Student: The target is the addiction module toxin RelE from the Patescibacteria group: MNLSYTPQAVKQIQKLPQAEKKKVIRKLELLVTDPKVGKPLKGELEGLYSLRAWPYRIIYKIKSSTIIIYSVAHRQSAYRK

The starting antibody Fv is: VH: QVQLQESGPGLVKPSETLSLTCTVSGFSVSSYDLHWVRQAPGKGLEWLGVIYPSGRTNYNTPFTSRLTISVDTSKNQFSLKLSSVTAADTAVYYCARTFAIAILHWGQGTLVTVSS VL: EIVLTQSPDFQSVTPKEKVTITCRASQSVIFNLHWYQQKPDQSPKLLIKHVWDPMSGIPSRFSGSGSGTDFTLTINSLEAEDAATYYCQQNFSLPWTFGQGTKLEIK

Co-folded model of the target and the binder:
Amino acid sequence: MNLSYTPQAVKQIQKLPQAEKKKVIRKLELLVTDPKVGKPLKGELEGLYSLRAWPYRIIYKIKSSTIIIYSVAHRQSAYRK
Amino acid sequence: QVQLQESGPGLVKPSETLSLTCTVSGFSVSSYDLHWVRQAPGKGLEWLGVIYPSGRTNYNTPFTSRLTISVDTSKNQFSLKLSSVTAADTAVYYCARTFAIAILHWGQGTLVTVSS
Amino acid sequence: EIVLTQSPDFQSVTPKEKVTITCRASQSVIFNLHWYQQKPDQSPKLLIKHVWDPMSGIPSRFSGSGSGTDFTLTINSLEAEDAATYYCQQNFSLPWTFGQGTKLEIK
Repeated sequence: MNLSYTPQAVKQIQKLPQAEKKKVIRKLELLVTDPKVGKPLKGELEGLYSLRAWPYRIIYKIKSSTIIIYSVAHRQSAYRK
Repeated sequence: QVQLQESGPGLVKPSETLSLTCTVSGFSVSSYDLHWVRQAPGKGLEWLGVIYPSGRTNYNTPFTSRLTISVDTSKNQFSLKLSSVTAADTAVYYCARTFAIAILHWGQGTLVTVSS
Repeated sequence: EIVLTQSPDFQSVTPKEKVTITCRASQSVIFNLHWYQQKPDQSPKLLIKHVWDPMSGIPSRFSGSGSGTDFTLTINSLEAEDAATYYCQQNFSLPWTFGQGTKLEIK
């Protein structure tokens, strides 16, 4: 699976402390090998998935052979967009 | 254990098609992203393209019209075809597999010379 | 396309010295940058993935740092066996690209 990032996700990842970046990296490695490991979202966020990288969540979409990373945000704000 | 091995003709004439096969063991070609990378003599590494488990491909921009990467699941192999070759296509060709995101497993490489 | 520019292209180094190799990306690759070592007549070997994360069995003298566009591979106390060409590689966006390489030789 190919990874792609929204501009928002890039900004959010760049702001993370190094320890949190390392956790996100491990989860992205997992996504490439098992794209459906995240929880499917419902309602307004239907079609998206959520994968925990405590205290952050990775919100992503699977399209063809690409995983699109929409956001990496603290769980309180992860679902806003 | 994971192994990849390139095979094919070492000499190809200009304007013909370069054709290589990668035979793998220790994993299924249908389960991993599979890459081709080349290196001209004395030069750096150049990423050529990838084929995904879905069968979709992505090729580096200069090669989009000449390159085909394909998989033969029954033989556990994947292949490279590069059409209309010139001397500039002389290189060592590597097949490779990723570990998660980074390229970890490389074949030993095979030199292909394009010459009359 | 994201261009990776390494510096220096070539360096002759005395054993036991510290070596730094830089890689600059033409745009941010966040942490999607990896380092490879290639010895003559050998396939490339992945040293460090995701800027900082060394592969199993890589000597502790190798380390990586940086983020965004500026990255560094450091070899503390160079060993003779470290003579090789080193490449950075990004997988932030297609096409995947490599730096032009940095060749290290022993003085």

Tutor: Every structure and effect on binding here is a computed prediction, not a measurement.

Student: Numbering each chain sequentially, how does heavy D33→N stack up against the starting baseline?

Tutor: Roughly level in predicted binding, so the baseline stays. Aspartate and asparagine at this CDR-H1 position both hydrogen-bond to the backbone of target M1, which suggests the bond needs no charge.

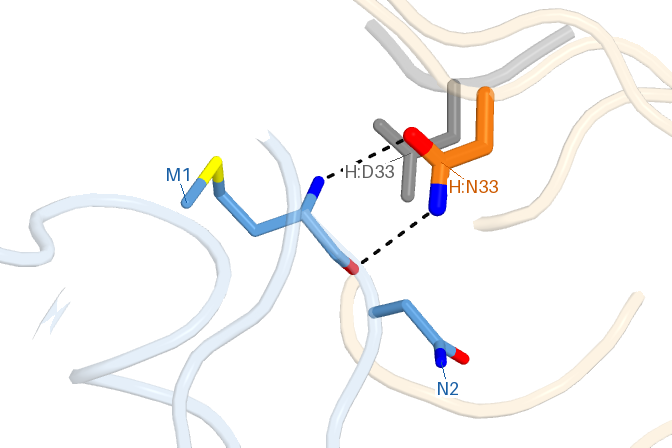
Heavy D33→N beside target M1 and N2, with the old side chain gray, the new one orange and target residues blue. Only one of the repeated predictions is pictured each time, with dashes for its possible hydrogen bonds; a bond that most other predictions lack is treated as absent in the text.

Student: Does light L94→Y bind less or more avidly than the baseline?

Tutor: Far less avidly, by prediction. The CDR-L3 leucine rests against target N2, while tyrosine cannot be placed reliably. Its ring may be too bulky here.

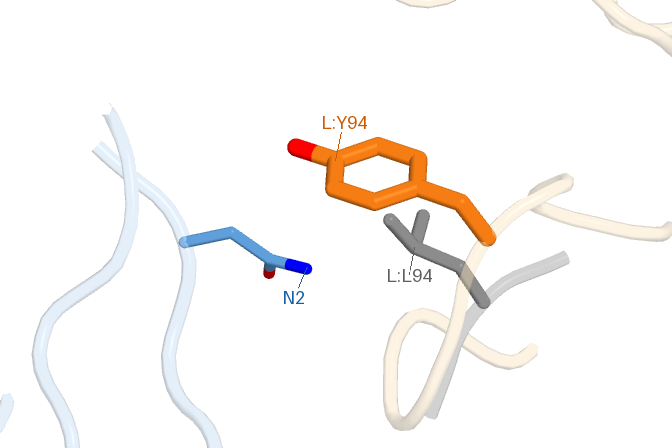
Light L94→Y beside target N2.

Student: Should I expect light N32→V to boost binding?

Tutor: No, expect little change, and asparagine stays. In CDR-L1, valine trades a hydrogen bond to target Y5 for packing against it, perhaps an even exchange.

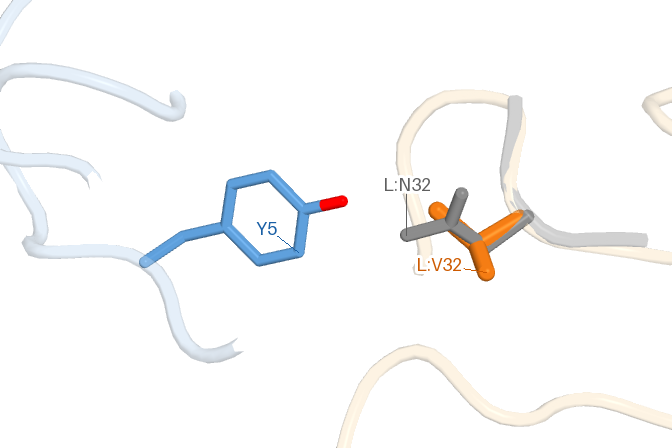
Light N32→V beside target Y5.

Student: Explain what light F31→I does to binding.

Tutor: It severely impairs predicted binding. This CDR-L1 phenylalanine lies against target I13, K21, V24, I25 and L28, a largely hydrophobic helical patch. Isoleucine has no dependable placement, suggesting that hydrophobicity without the broad ring is insufficient.

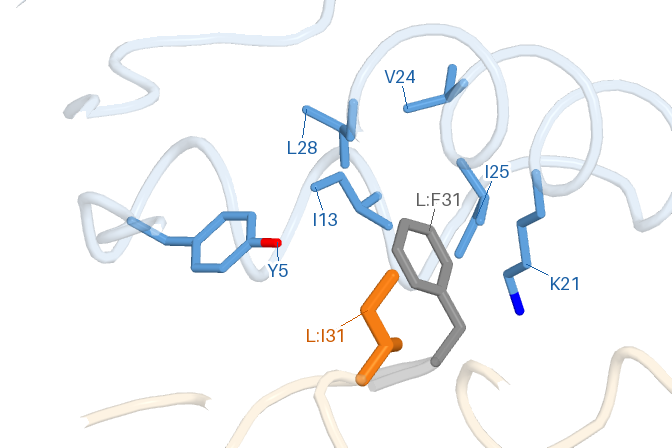
Light F31→I among target I13, K21, V24, I25 and L28.

Student: How does light W52→M compare with the baseline?

Tutor: Behind it in predicted binding. The CDR-L2 tryptophan covers Q18, K21, K22 and I25 on a target helix. Methionine's position is uncertain, and a thin, flexible chain probably replaces that flat surface poorly.

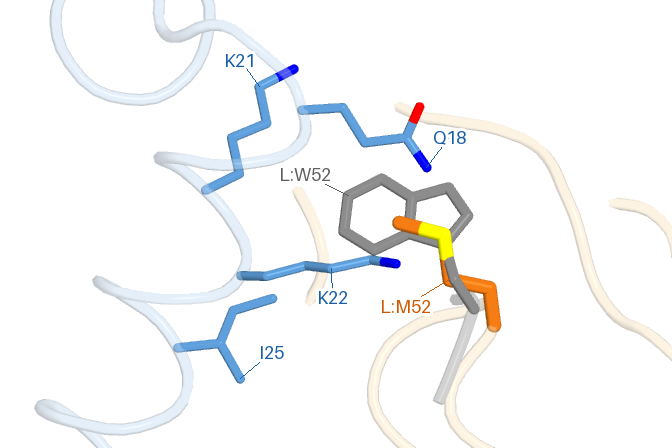
Light W52→M beside target Q18, K21, K22 and I25.

Student: Does light K49→H hold the target less or more tightly?

Tutor: Much less tightly, as modelled. This framework lysine forms a salt bridge with target E29. Histidine has no clear placement and, being shorter and mostly neutral, probably cannot maintain the pairing.

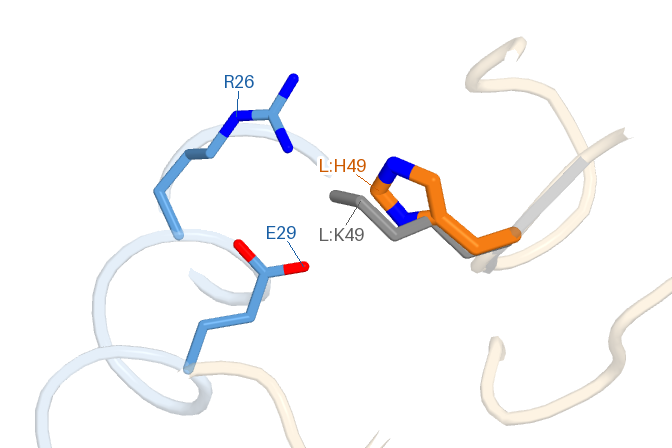
Light K49→H laid onto the earlier design's pose, with target R26 and E29.

Student: Is heavy Y52→H likely to boost binding?

Tutor: No, expect a decline. The CDR-H2 tyrosine touches target N2 and S65, but histidine keeps only S65, and heavy S54 loses its hydrogen bond to that serine. The smaller ring may support this loop's fit less well.

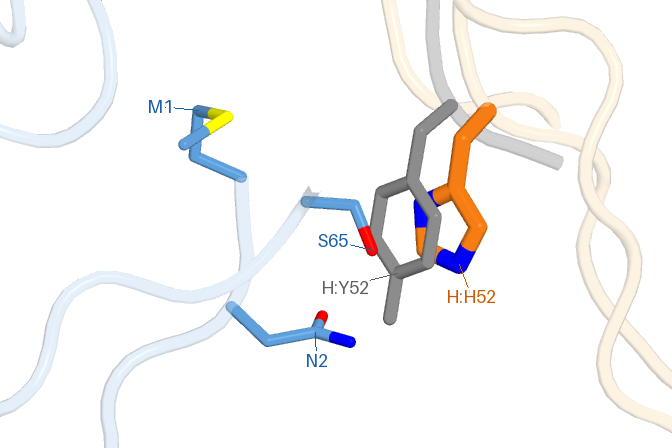
Heavy Y52→H beside target M1, N2 and S65.

Student: What does heavy Y52→D do to binding?

Tutor: It greatly weakens predicted binding. Tyrosine's contacts with target N2 and S65 give way to an uncertain arrangement, plausibly because short, charged aspartate offers even less packing surface than histidine.

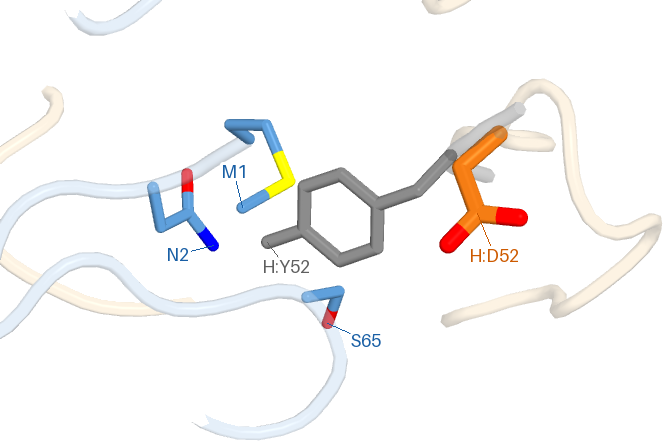
Heavy Y52→D beside target M1, N2 and S65.

Student: Where does light I30→H stand against the baseline?

Tutor: Far behind in computed binding. The CDR-L1 isoleucine nestles among target Y5, V10, I13 and Q14. Histidine cannot be positioned with confidence, and its polar ring may suit this mostly nonpolar site badly.

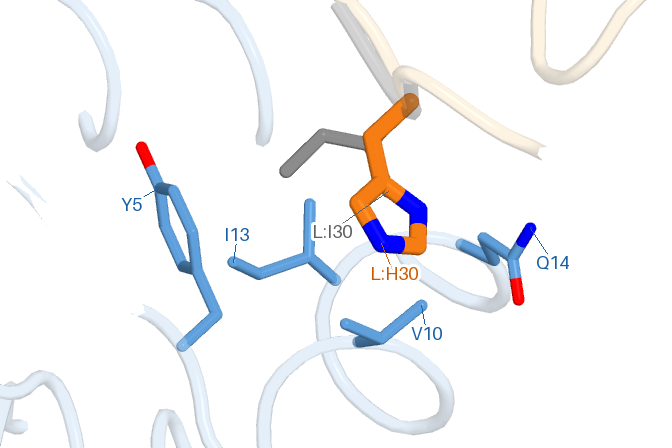
Light I30→H laid onto the earlier design's pose, with target Y5, V10, I13 and Q14.

Student: Would heavy A102→V bind less or more avidly?

Tutor: More avidly, by prediction, so this mutant becomes the baseline. Neither residue at this CDR-H3 position touches the target consistently. Heavy I101 even loses contact with target L28 and E29, and heavy R56 loses its hydrogen bond to target S64, so the contacts don't explain the gain.

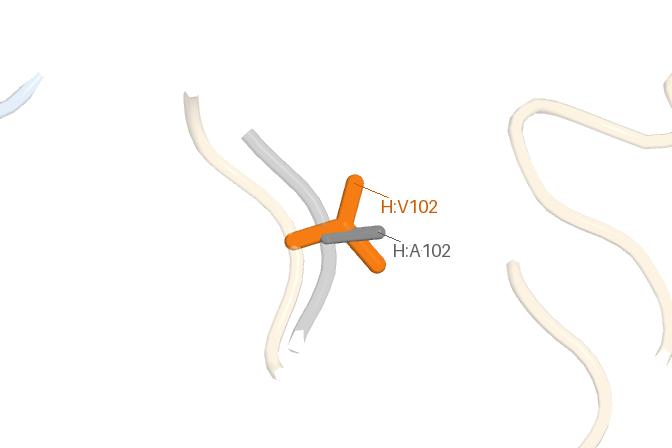
Heavy A102→V, with no target residue close enough to draw.

Student: Should I expect a boost from light W52→D?

Tutor: No, expect a steep decline. Aspartate hydrogen-bonds to target Q18 but gives up tryptophan's packing against target Q18, K21 and K22. Those lysines might seem to invite an acid, yet together with the methionine mutant this suggests they favor a broad ring along their hydrocarbon stems.

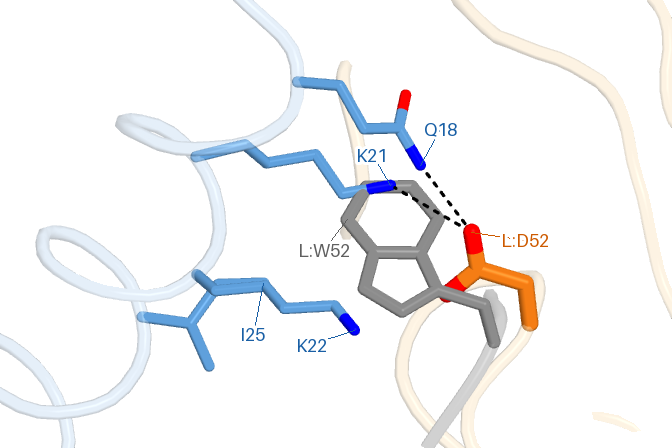
Light W52→D beside target Q18, K21, K22 and I25.

Student: Explain how light F31→E affects binding.

Tutor: It sharply impairs modelled binding. Phenylalanine spans the patch around target I13, V24, I25 and L28, whereas glutamate has no reliable position. Like isoleucine it lacks the ring, and burying its charge would probably be costly too.

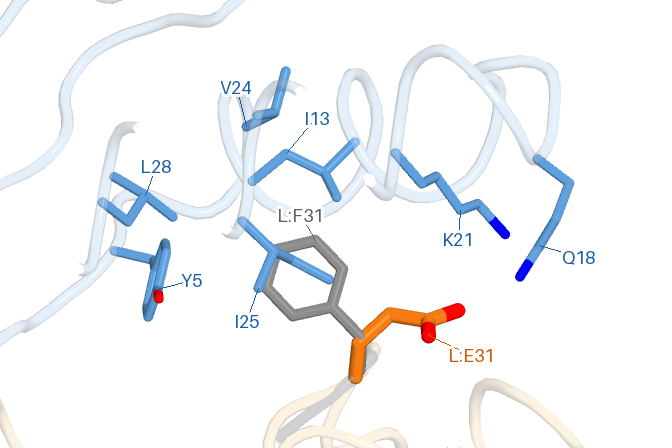
Light F31→E among target I13, K21, V24, I25 and L28.

Student: How does light K49→R stack up against the baseline?

Tutor: Far behind in predicted binding, although arginine keeps the salt bridge with target E29. Elsewhere, heavy D33 loses its hydrogen bond to target M1, while heavy R56 regains one to target S64. The larger charged group may shift the fit, but these contacts don't readily explain so large a drop.

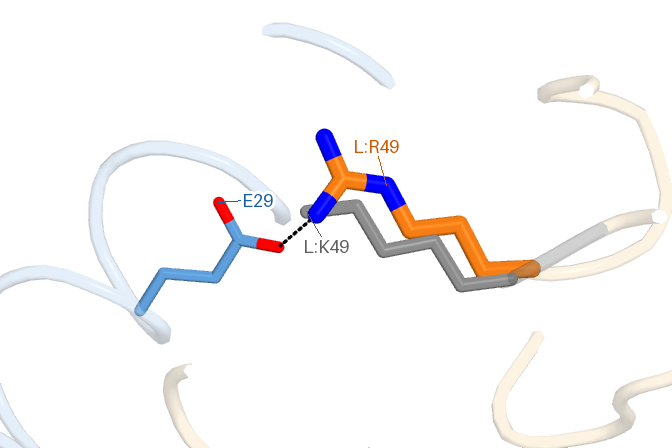
Light K49→R beside target E29.

Student: On the baseline carrying heavy V102, does heavy D33→N bind less or more avidly?

Tutor: More avidly, as predicted, and the substitution is carried forward. Asparagine retains the hydrogen bond to the backbone of target M1, and heavy Y52 now touches that methionine too. The same substitution is roughly neutral in the starting design, so its value appears to depend on the surrounding sequence.

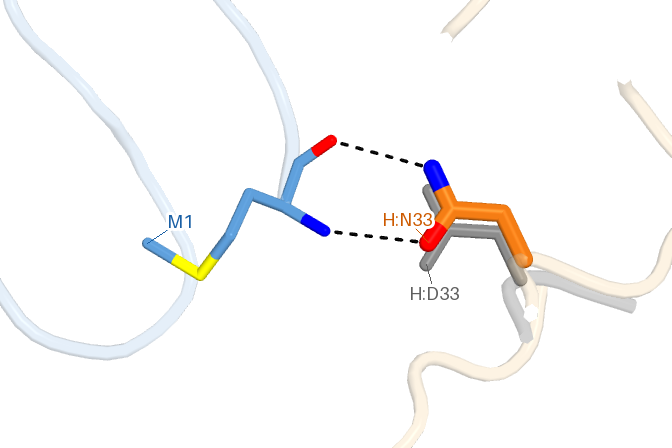
Heavy D33→N beside target M1.

Student: Should light F92→L improve binding?

Tutor: No, expect a decline. The CDR-L3 phenylalanine contacts target Y5 and V10, while leucine reaches only Y5. Light N32 also loses its hydrogen bond to target Y5, and heavy Y52 its contact with target M1. The ring's extra reach seems to matter.

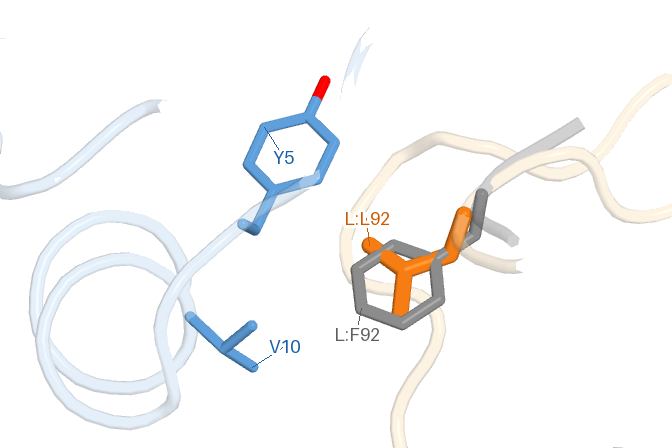
Light F92→L beside target Y5 and V10.

Student: What is the effect of heavy Y52→Q on binding?

Tutor: It badly impairs predicted binding. Glutamine only grazes target M1, N2 and S65, where tyrosine sits snugly, and heavy N33 loses its bond to the target backbone. All three replacements point toward a large aromatic side chain here, with histidine, the only ring among them, costing least.

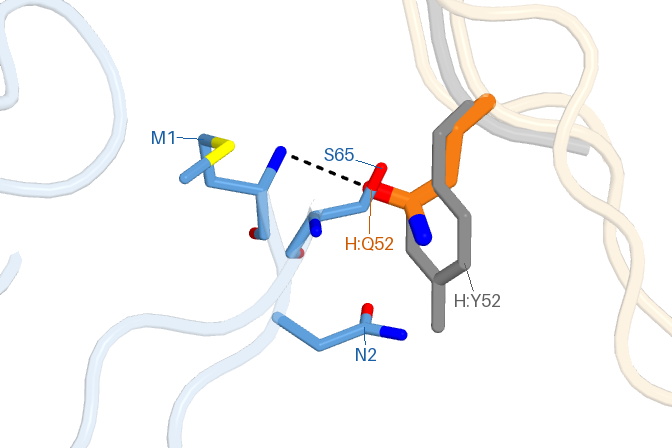
Heavy Y52→Q beside target M1, N2 and S65.

Student: How does heavy R56→E fare against the baseline?

Tutor: Ahead in predicted binding, so it becomes the baseline. The CDR-H2 arginine merely leans on target S64. Glutamate hydrogen-bonds to target S64 and S65, and also bonds to the backbone of S65 and packs against that residue. A carboxylate can accept bonds from both serine hydroxyls and backbone amides, which probably suits this loop.

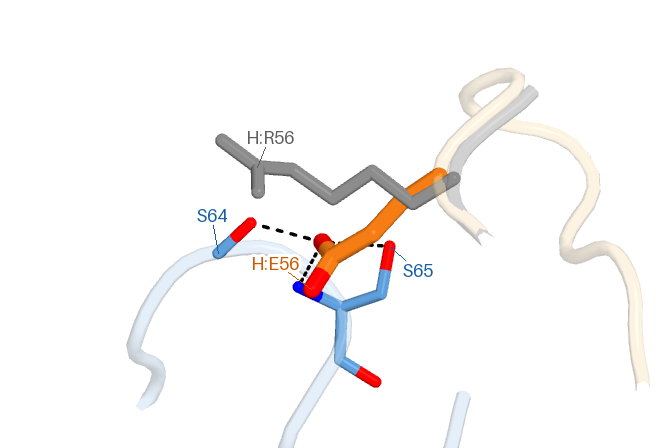
Heavy R56→E beside target S64 and S65.

Student: Which design is best overall?

Tutor: The one with heavy D33→N/R56→E/A102→V and an unchanged light chain. It is predicted to bind far better than the start, with a confidently modelled interface. Its sequence is: VH: QVQLQESGPGLVKPSETLSLTCTVSGFSVSSYNLHWVRQAPGKGLEWLGVIYPSGETNYNTPFTSRLTISVDTSKNQFSLKLSSVTAADTAVYYCARTFAIVILHWGQGTLVTVSS VL: EIVLTQSPDFQSVTPKEKVTITCRASQSVIFNLHWYQQKPDQSPKLLIKHVWDPMSGIPSRFSGSGSGTDFTLTINSLEAEDAATYYCQQNFSLPWTFGQGTKLEIK

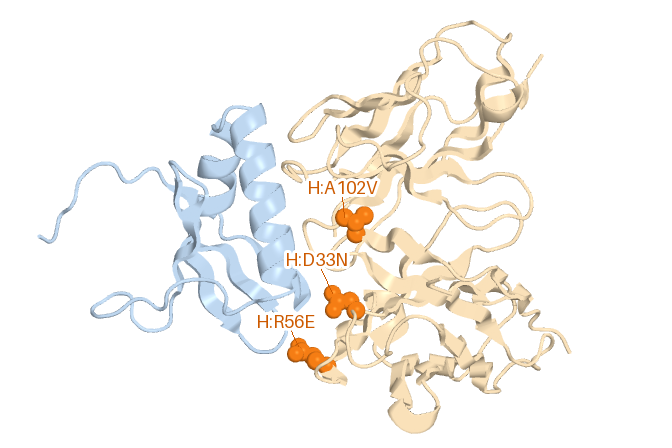
The whole final complex, with the target pale blue, the binder pale orange and the side chains of heavy D33→N/R56→E/A102→V as orange spheres.

Student: What does this target want from a binder?

Tutor: The predictions favor broad nonpolar packing on the target's helices. That means phenylalanine at light 31 for the patch around target I13, I25 and L28, tryptophan at light 52 along target Q18, K21 and K22, and light I30 and F92 against target Y5 and V10. Target E29 is best paired with lysine at light 49, where neither histidine nor arginine will serve.

At the target's N-terminus and serine loop, they favor tyrosine at heavy 52 surrounded by hydrogen-bonding partners: asparagine at heavy 33, glutamate at heavy 56 and the existing heavy S54. Valine at heavy 102 is favored without any steady contact, and light 32 tolerates either asparagine or valine.

They argue against shrinking the aromatic contacts, swapping them for acids even near target lysines, putting histidine at light 30, or enlarging light L94 to tyrosine.